Designing a nanobody against a Spirosoma DUF2508 family protein

A mostly helical surface that mixes acidic, basic and oily side chains poses a chemical problem: a binder must cover the oily parts without stranding charges away from water or a partner. The target here, a DUF2508 family protein from Spirosoma (possibly one domain of it), has such a surface.

Target sequence: MRQPSYLSREQIAALSIDELGVEYEKAKRHFDTLLSYVETNNALKVPLQAQINAARIQYVLLRSREYSPVYFRHLKLAA

Starting nanobody: EVQLVESGGGLVQAGGSLRLSCVASGIIIRFDKMAWYRQPPGNERDWVATISSRKINYADSVKGRFTVSRDNAKNTLYLQMNSLEPEDTATYYCWDMYLGIWGQGTLVTVSS

This is the structural model for those sequences.
């Protein structure tokens, strides 16, 4: 499985609207792929947990930025 | 801030029906991939069903009896349970797969 380069919070903050759309769809597609692997194993303990957590953080940041720049600026996630 | 709240549980006779609801609150929830789980008394949490934009999958034990649906306008996920059996007795939870959050659960008791 291929892992994308993740964007920092600062990089996501600086995205243009068009760039944001592209990065959001890329992050969502990657996250969906990881989730599809765990759907065939319903246990929450899978070897992909660290990758899933990282993809989730990326997705949440991009989704928050798309939703509201104000919300995104105040959003706090564990480092 | 982001919450899932299940409701609709209760006591029902075998062969009966119940409809569970899972209401989401929070500005980031999109209901992209959601799941229902259940925890029978004294047992581990078991998968029941998963719904995404592309498909719905069911555990073999509930196929044909349970139906998942969603209403995005109300931020609500539903579990329609028909032909209930005593083995369906459990606390039922919804789970947002993208956010990794669980609801607090709703108890379903099926009497013989």
């Amino acid at each position: 499985m291929r892992q994308p380069s993740y964007l920092s919070r600062e990089q996501i903050a600086a995205l243009s609207i068009d760039e944001l759309g592209v990065e959001y769809e890329k992050a969502k597609r990657h996250f969906d792929t990881l989730l599809s692997y765990v759907e065939t194993n319903n246990a929450l303990k899978v070897p992909l947990q660290a990758q899933i957590n990282a993809a989730r953080i990326q997705y949440v940041l991009l989704r928050s930025r798309e939703y509201s720049p104000v919300y995104f600026r105040h959003l706090k996630l564990a480092a | 801030e982001v919450q899932l709240v299940e409701s609709g549980g209760g006591l029902v006779q075998a062969g009966g029906s119940l409809r569970l609801s899972c209401v989401a609150s929070g500005i980031i929830i999109r209901f992209d991939k959601m799941a229902w789980y259940r925890q029978p008394p004294g047992n581990e949490r078991d998968w029941v069903a998963t719904i995404s934009s592309r498909k719905i999958n069911y555990a073999d034990s509930v196929k044909g009896r349970f139906t998942v649906s969603r209403d995005n306008a109300k931020n609500t996920l539903y579990l329609q349970m028909n032909s209930l059996e005593p083995e369906d007795t459990a606390t039922y939870y919804c789970w947002d797969m993208y956010l990794g959050i669980w609801g607090q659960g709703t108890l379903v008791t099926v009497s013989s």

Numbering runs sequentially along each chain, without an antibody numbering scheme. All structures are computed, and each change in binding is a prediction, based on a model's score for the variant's interface. Each trial mutates the current lead, initially the starting nanobody, which the model cannot place confidently on the target.

Trial 1. Problem: What does I28R do in the binder's CDR1? Solution: The score is essentially unchanged. A branched hydrocarbon becomes a long, positive side chain, but neither version has a dependable pose from which to read contacts.

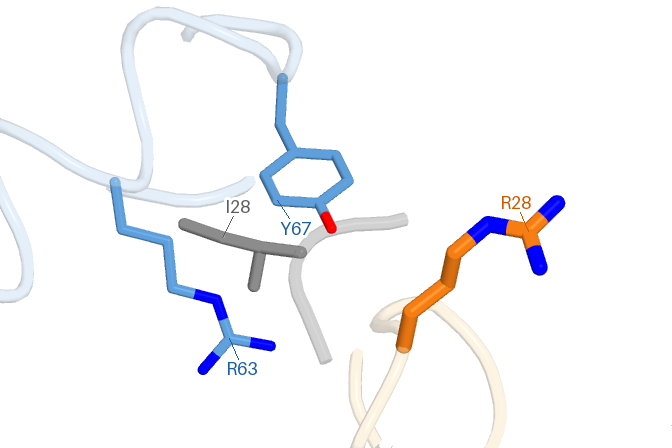
I28R near target Arg63 and Tyr67, with the old binder laid onto the new pose; close-ups show the old side chain gray, the new orange and target residues blue. Only one of the repeated predictions is pictured each time, with dashes for its possible hydrogen bonds; the text follows the consensus of the predictions, so the two can differ.

Trial 2. Problem: How does D32M, also in CDR1, compare? Solution: It is inferior by the score. Flexible, oily methionine replaces an acid, yet the placement stays uncertain, so contacts offer no explanation.

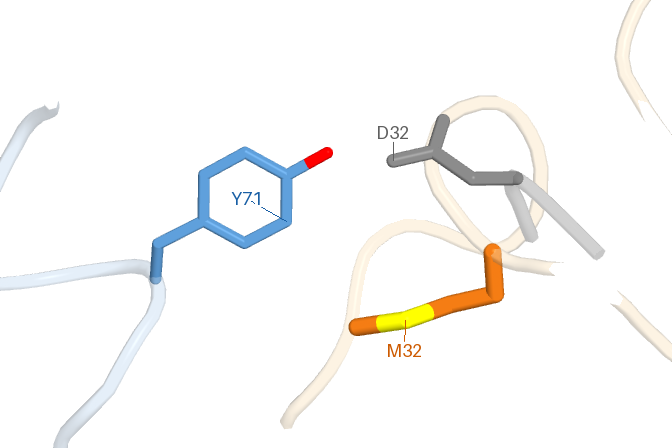
D32M near target Tyr71, with the old binder laid onto the new pose.

Trial 3. Problem: What follows from G100Q in CDR3? Solution: The score rates it inferior. Glutamine adds a neutral polar side chain and restricts the backbone, but without a reliable pose the cause remains unknown.

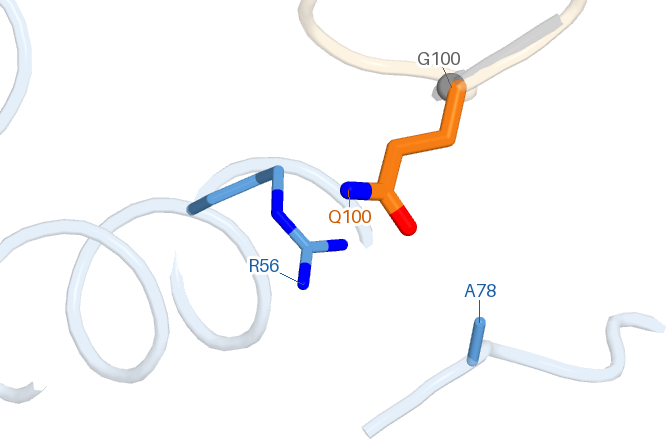
G100Q near target Arg56 and Ala78, with the old binder laid onto the new pose.

Trial 4. Problem: How does R30H fare in CDR1? Solution: This variant is inferior by the score. A long cation gives way to a shorter, mostly neutral ring, with no trustworthy contacts before or after. The starting nanobody remains the current lead.

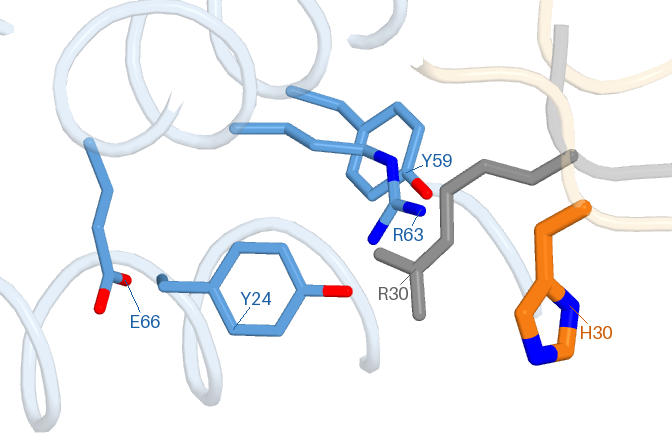
R30H with target Tyr24, Tyr59, Arg63 and Glu66.

Trial 5. Problem: What happens with D32S/K33R/S52V, spanning CDR1 and CDR2? Solution: The combination is far superior by the score and becomes the current lead. A confident pose appears, in which binder Arg33 forms salt bridges with target Asp32 and Glu39 and rests against Asp32 and Leu35. Binder Val52 leans on target Glu39, while binder Ser32 makes no consistent contact. Arginine's broad, positive tip plausibly suits the paired acids, but this trial cannot divide the credit among three mutations.

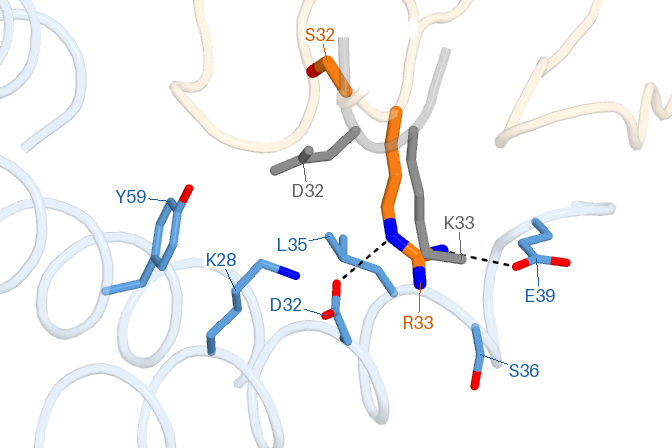
K33R and D32S with target Lys28, Asp32, Leu35, Ser36, Glu39 and Tyr59.

Trial 6. Problem: What is the effect of T50I/Y98F/L99H, in CDR2 and CDR3? Solution: By the score it is far inferior, and the pose becomes uncertain. In the current lead, binder Tyr98 hydrogen-bonds to target Lys28 and Asp32 and nestles against Phe31, Asp32, Leu35 and Tyr59. Binder Thr50 only grazes target Glu39, and binder Leu99 brushes target Arg56, Val60 and Arg63. Losing the tyrosine hydroxyl is a plausible cause, though the other mutations may contribute.

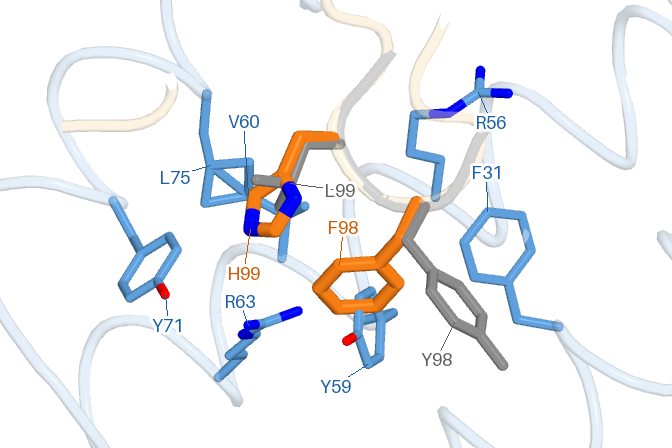
Y98F and L99H laid onto the earlier pose, with target Phe31, Arg56, Tyr59, Val60, Arg63, Tyr71 and Leu75.

Trial 7. Problem: How does M97F in CDR3 affect the interface? Solution: The result is far inferior by the score. Binder Phe97 keeps methionine's backbone hydrogen bond to target Arg56 and adds packing against Leu35 and Glu39, but the pose shifts. Binder Trp47 and Thr50 gain contacts with target Glu39, while Trp47 leaves target Asn42 and binder Arg33 stops packing against target Asp32. The rigid ring may fit less comfortably than methionine, although the contacts do not explain so large a drop.

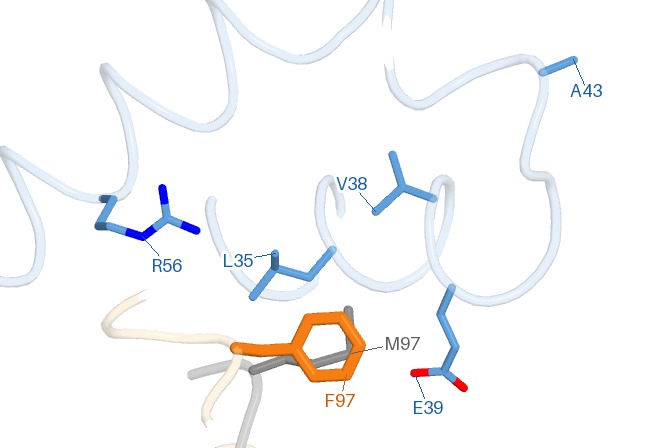
M97F with target Leu35, Val38, Glu39, Ala43 and Arg56.

Trial 8. Problem: What comes of N57D/G100R/I101V, across CDR2 and CDR3? Solution: The score ranks it far inferior, and no reliable pose survives. Beforehand, binder Asn57 lies against target Thr40, binder Gly100 skims target Arg56, and binder Ile101 has no lasting contact. The mutations could put an acid near target Glu39 and a cation near target Arg56, but neither possible repulsion is tested alone.

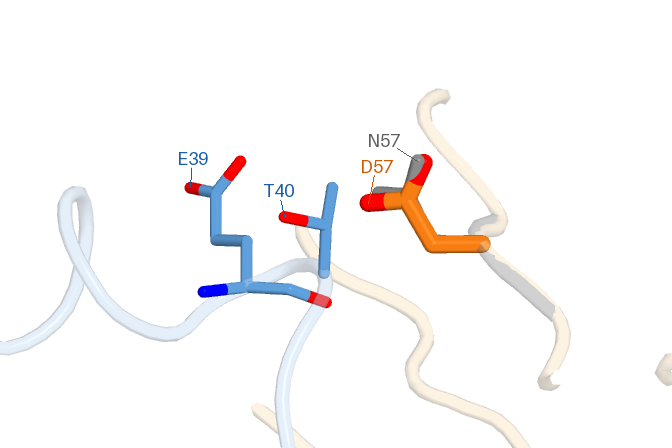
N57D laid onto the earlier pose, with target Glu39 and Thr40.

Trial 9. Problem: What does R33Y do in CDR1? Solution: Tyrosine is far inferior by the score, leaving the nanobody without a confident placement. Its ring could in principle cover target Leu35, but it cannot reproduce arginine's salt bridges to target Asp32 and Glu39, which suggests that these help fix the pose.

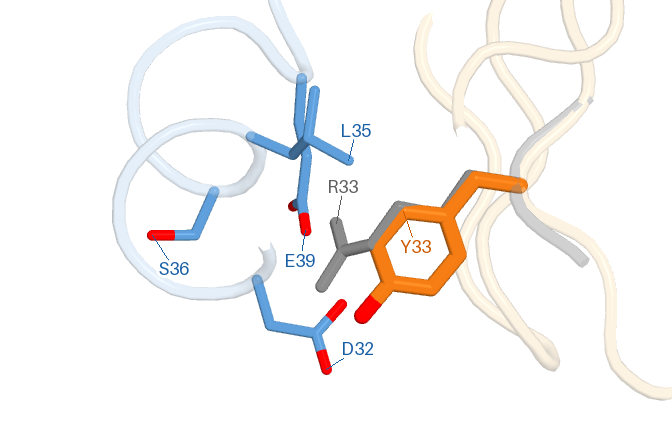
R33Y laid onto the earlier pose, with target Asp32, Leu35, Ser36 and Glu39.

Trial 10. Problem: How does G100D in CDR3 compare? Solution: It is superior by the score and is carried forward. Binder Asp100 packs against target Arg56, which glycine only skimmed. The pose shifts: binder Ile28 gains packing and a backbone hydrogen bond with target Tyr71, and binder Phe31 meets target Arg63. Binder Arg33 loses packing against target Asp32, as does binder Trp47 against target Asn42. An acid probably complements the nearby arginine, although no salt bridge is modelled. That fits the inferior glutamine and arginine variants, but one lacked a pose from the outset and the other included further mutations.

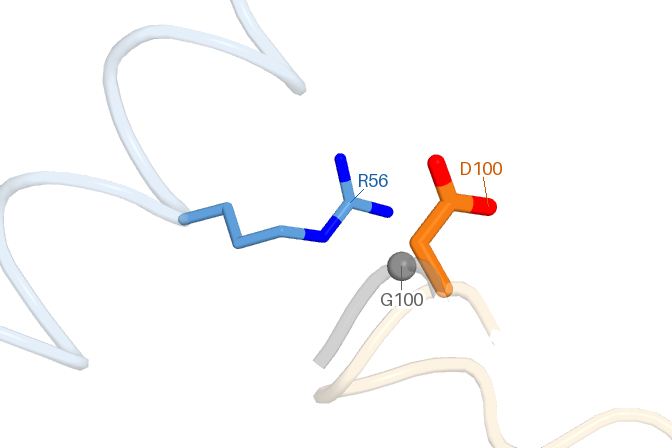
G100D with target Arg56.

Trial 11. Problem: What follows from S53D in CDR2? Solution: The score judges it superior, making it the current lead. Serine had no stable contact, whereas binder Asp53 forms a salt bridge with target Lys28. Binder framework residues Glu44 and Arg45 also gain contacts with target Asn42. The new charge pair apparently outweighs any repulsion from target Asp32, which lies close by.

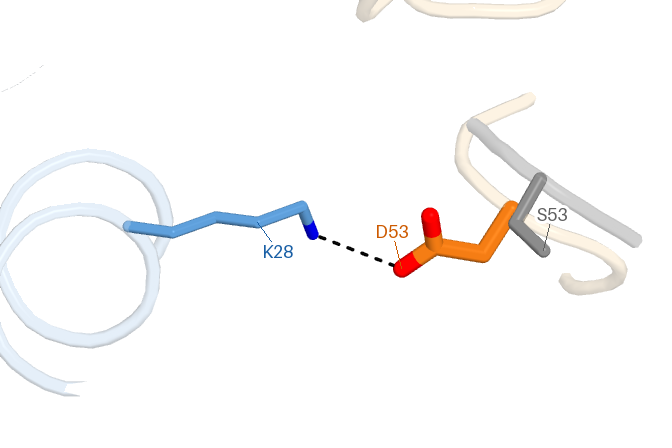
S53D with target Lys28.

Trial 12. Problem: What does F31Y change in CDR1? Solution: The two are about level by the score, so the current lead keeps Phe31. Either ring lies against target Arg63, and the added hydroxyl finds no hydrogen-bond partner on the target. The shared aromatic surface seems to suffice.

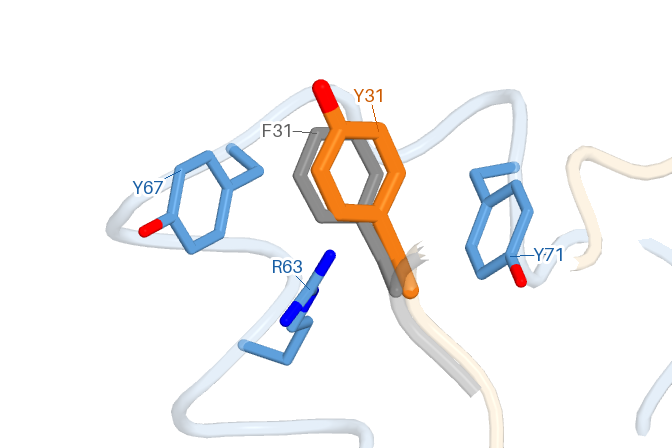
F31Y with target Arg63, Tyr67 and Tyr71.

Trial 13. Problem: How does Y98S fare in CDR3? Solution: Serine is far inferior by the score. It retains the backbone hydrogen bond to target Arg56 and contact with Tyr59, but loses the hydrogen bonds to target Lys28 and Asp32 and packing against Phe31, Asp32 and Leu35. The binder's CDR1 gains hydrogen bonds to target Tyr59 and Arg63, while some contacts with target Tyr71 and Asn42 disappear. Tyrosine's ring probably both fills the oily patch and carries the hydroxyl out to its partners.

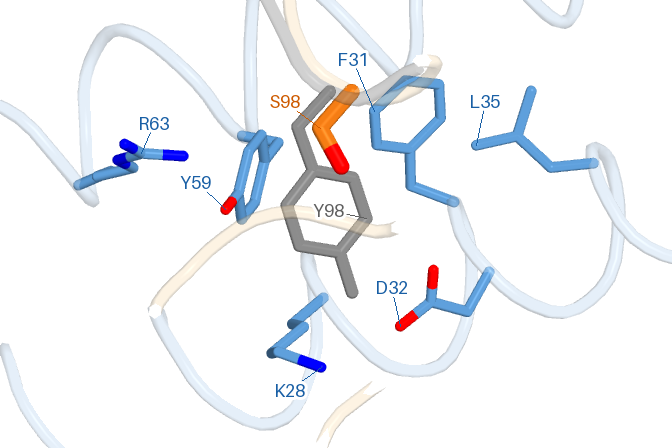
Y98S with target Lys28, Phe31, Asp32, Leu35, Tyr59 and Arg63.

Trial 14. Problem: What is the effect of R33Q in CDR1? Solution: By the score, glutamine is far inferior, and the pose is no longer dependable. It can donate hydrogen bonds but is shorter and uncharged, so it cannot replace the salt bridges to target Asp32 and Glu39. Together with R33Y, this points to a need for positive charge. The starting lysine gave no confident pose either, so arginine's shape may also matter, though that design differed elsewhere.

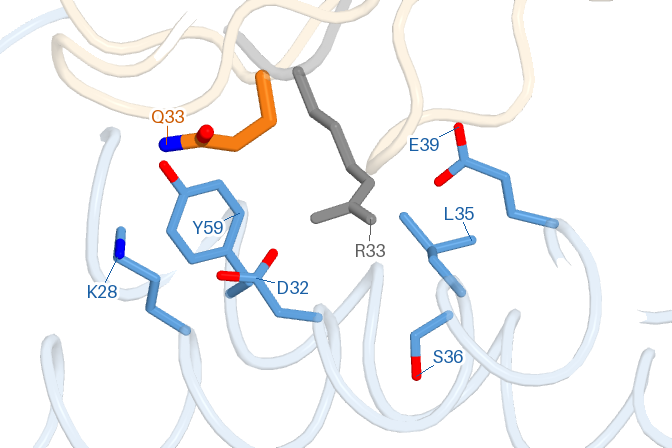
R33Q with target Lys28, Asp32, Leu35, Ser36, Glu39 and Tyr59.

Trial 15. Problem: What happens with L99F in CDR3? Solution: It proves inferior by the score. In the current lead, binder Leu99 sits against target Tyr71, Phe72 and His74, with a backbone hydrogen bond to His74. Phenylalanine keeps the first two and reaches target Leu75, but loses His74. Binder Asp100 also stops packing against target Arg56, and binder Glu44 against target Asn42. The larger ring may nudge the loop out of position.

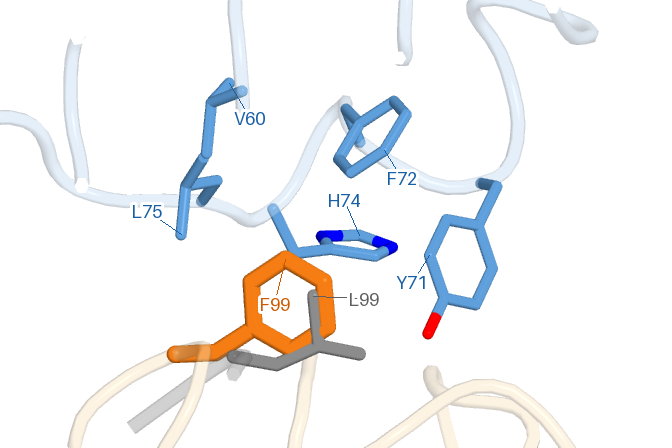
L99F with target Val60, Tyr71, Phe72, His74 and Leu75.

Trial 16. Problem: How does I101L in CDR3 compare? Solution: The score hardly moves, and the current lead stands. Leucine gives up isoleucine's packing against target His74, and binder Glu44 and Arg45 lose contacts with target Asn42. These interactions appear to contribute little.

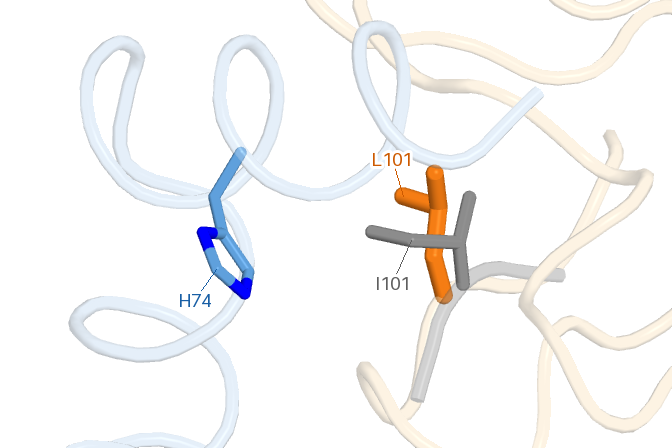
I101L with target His74.

The best design overall comes from trial 11 and carries D32S/K33R/S52V/S53D/G100D. It is far superior to the start by the score, with a confidently predicted interface.

Final nanobody: EVQLVESGGGLVQAGGSLRLSCVASGIIIRFSRMAWYRQPPGNERDWVATIVDRKINYADSVKGRFTVSRDNAKNTLYLQMNSLEPEDTATYYCWDMYLDIWGQGTLVTVSS

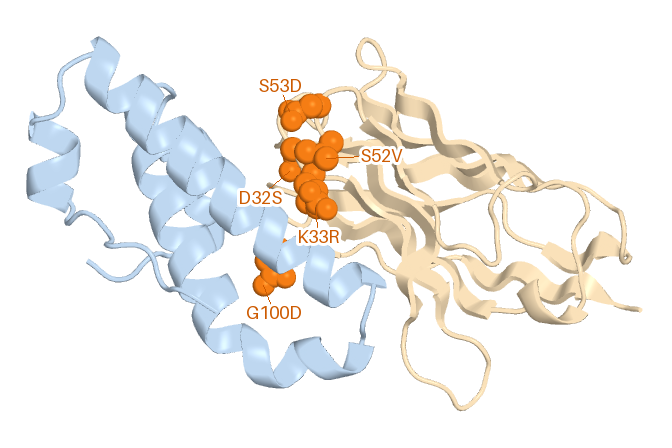
The final complex, with the target pale blue, the binder pale orange and side chains that differ from the start as orange spheres.

For this target, the predictions favor matched charges around a snug hydrophobic contact. Binder positions 33 and 98 carry the interface most clearly: arginine at 33 spans target Asp32 and Glu39, while tyrosine at 98 covers target Phe31, Leu35 and Tyr59 and hydrogen-bonds to Lys28 and Asp32. Aspartates are favored at binder positions 53 and 100, facing target Lys28 and Arg56 respectively. Flexible methionine suits binder position 97, and leucine suits 99, beside target Tyr71, Phe72 and His74. There is more latitude at binder position 31, which accepts phenylalanine or tyrosine, and at 101, which accepts isoleucine or leucine. The predictions argue against neutralizing position 33, shrinking position 98, or placing phenylalanine at 97 or 99.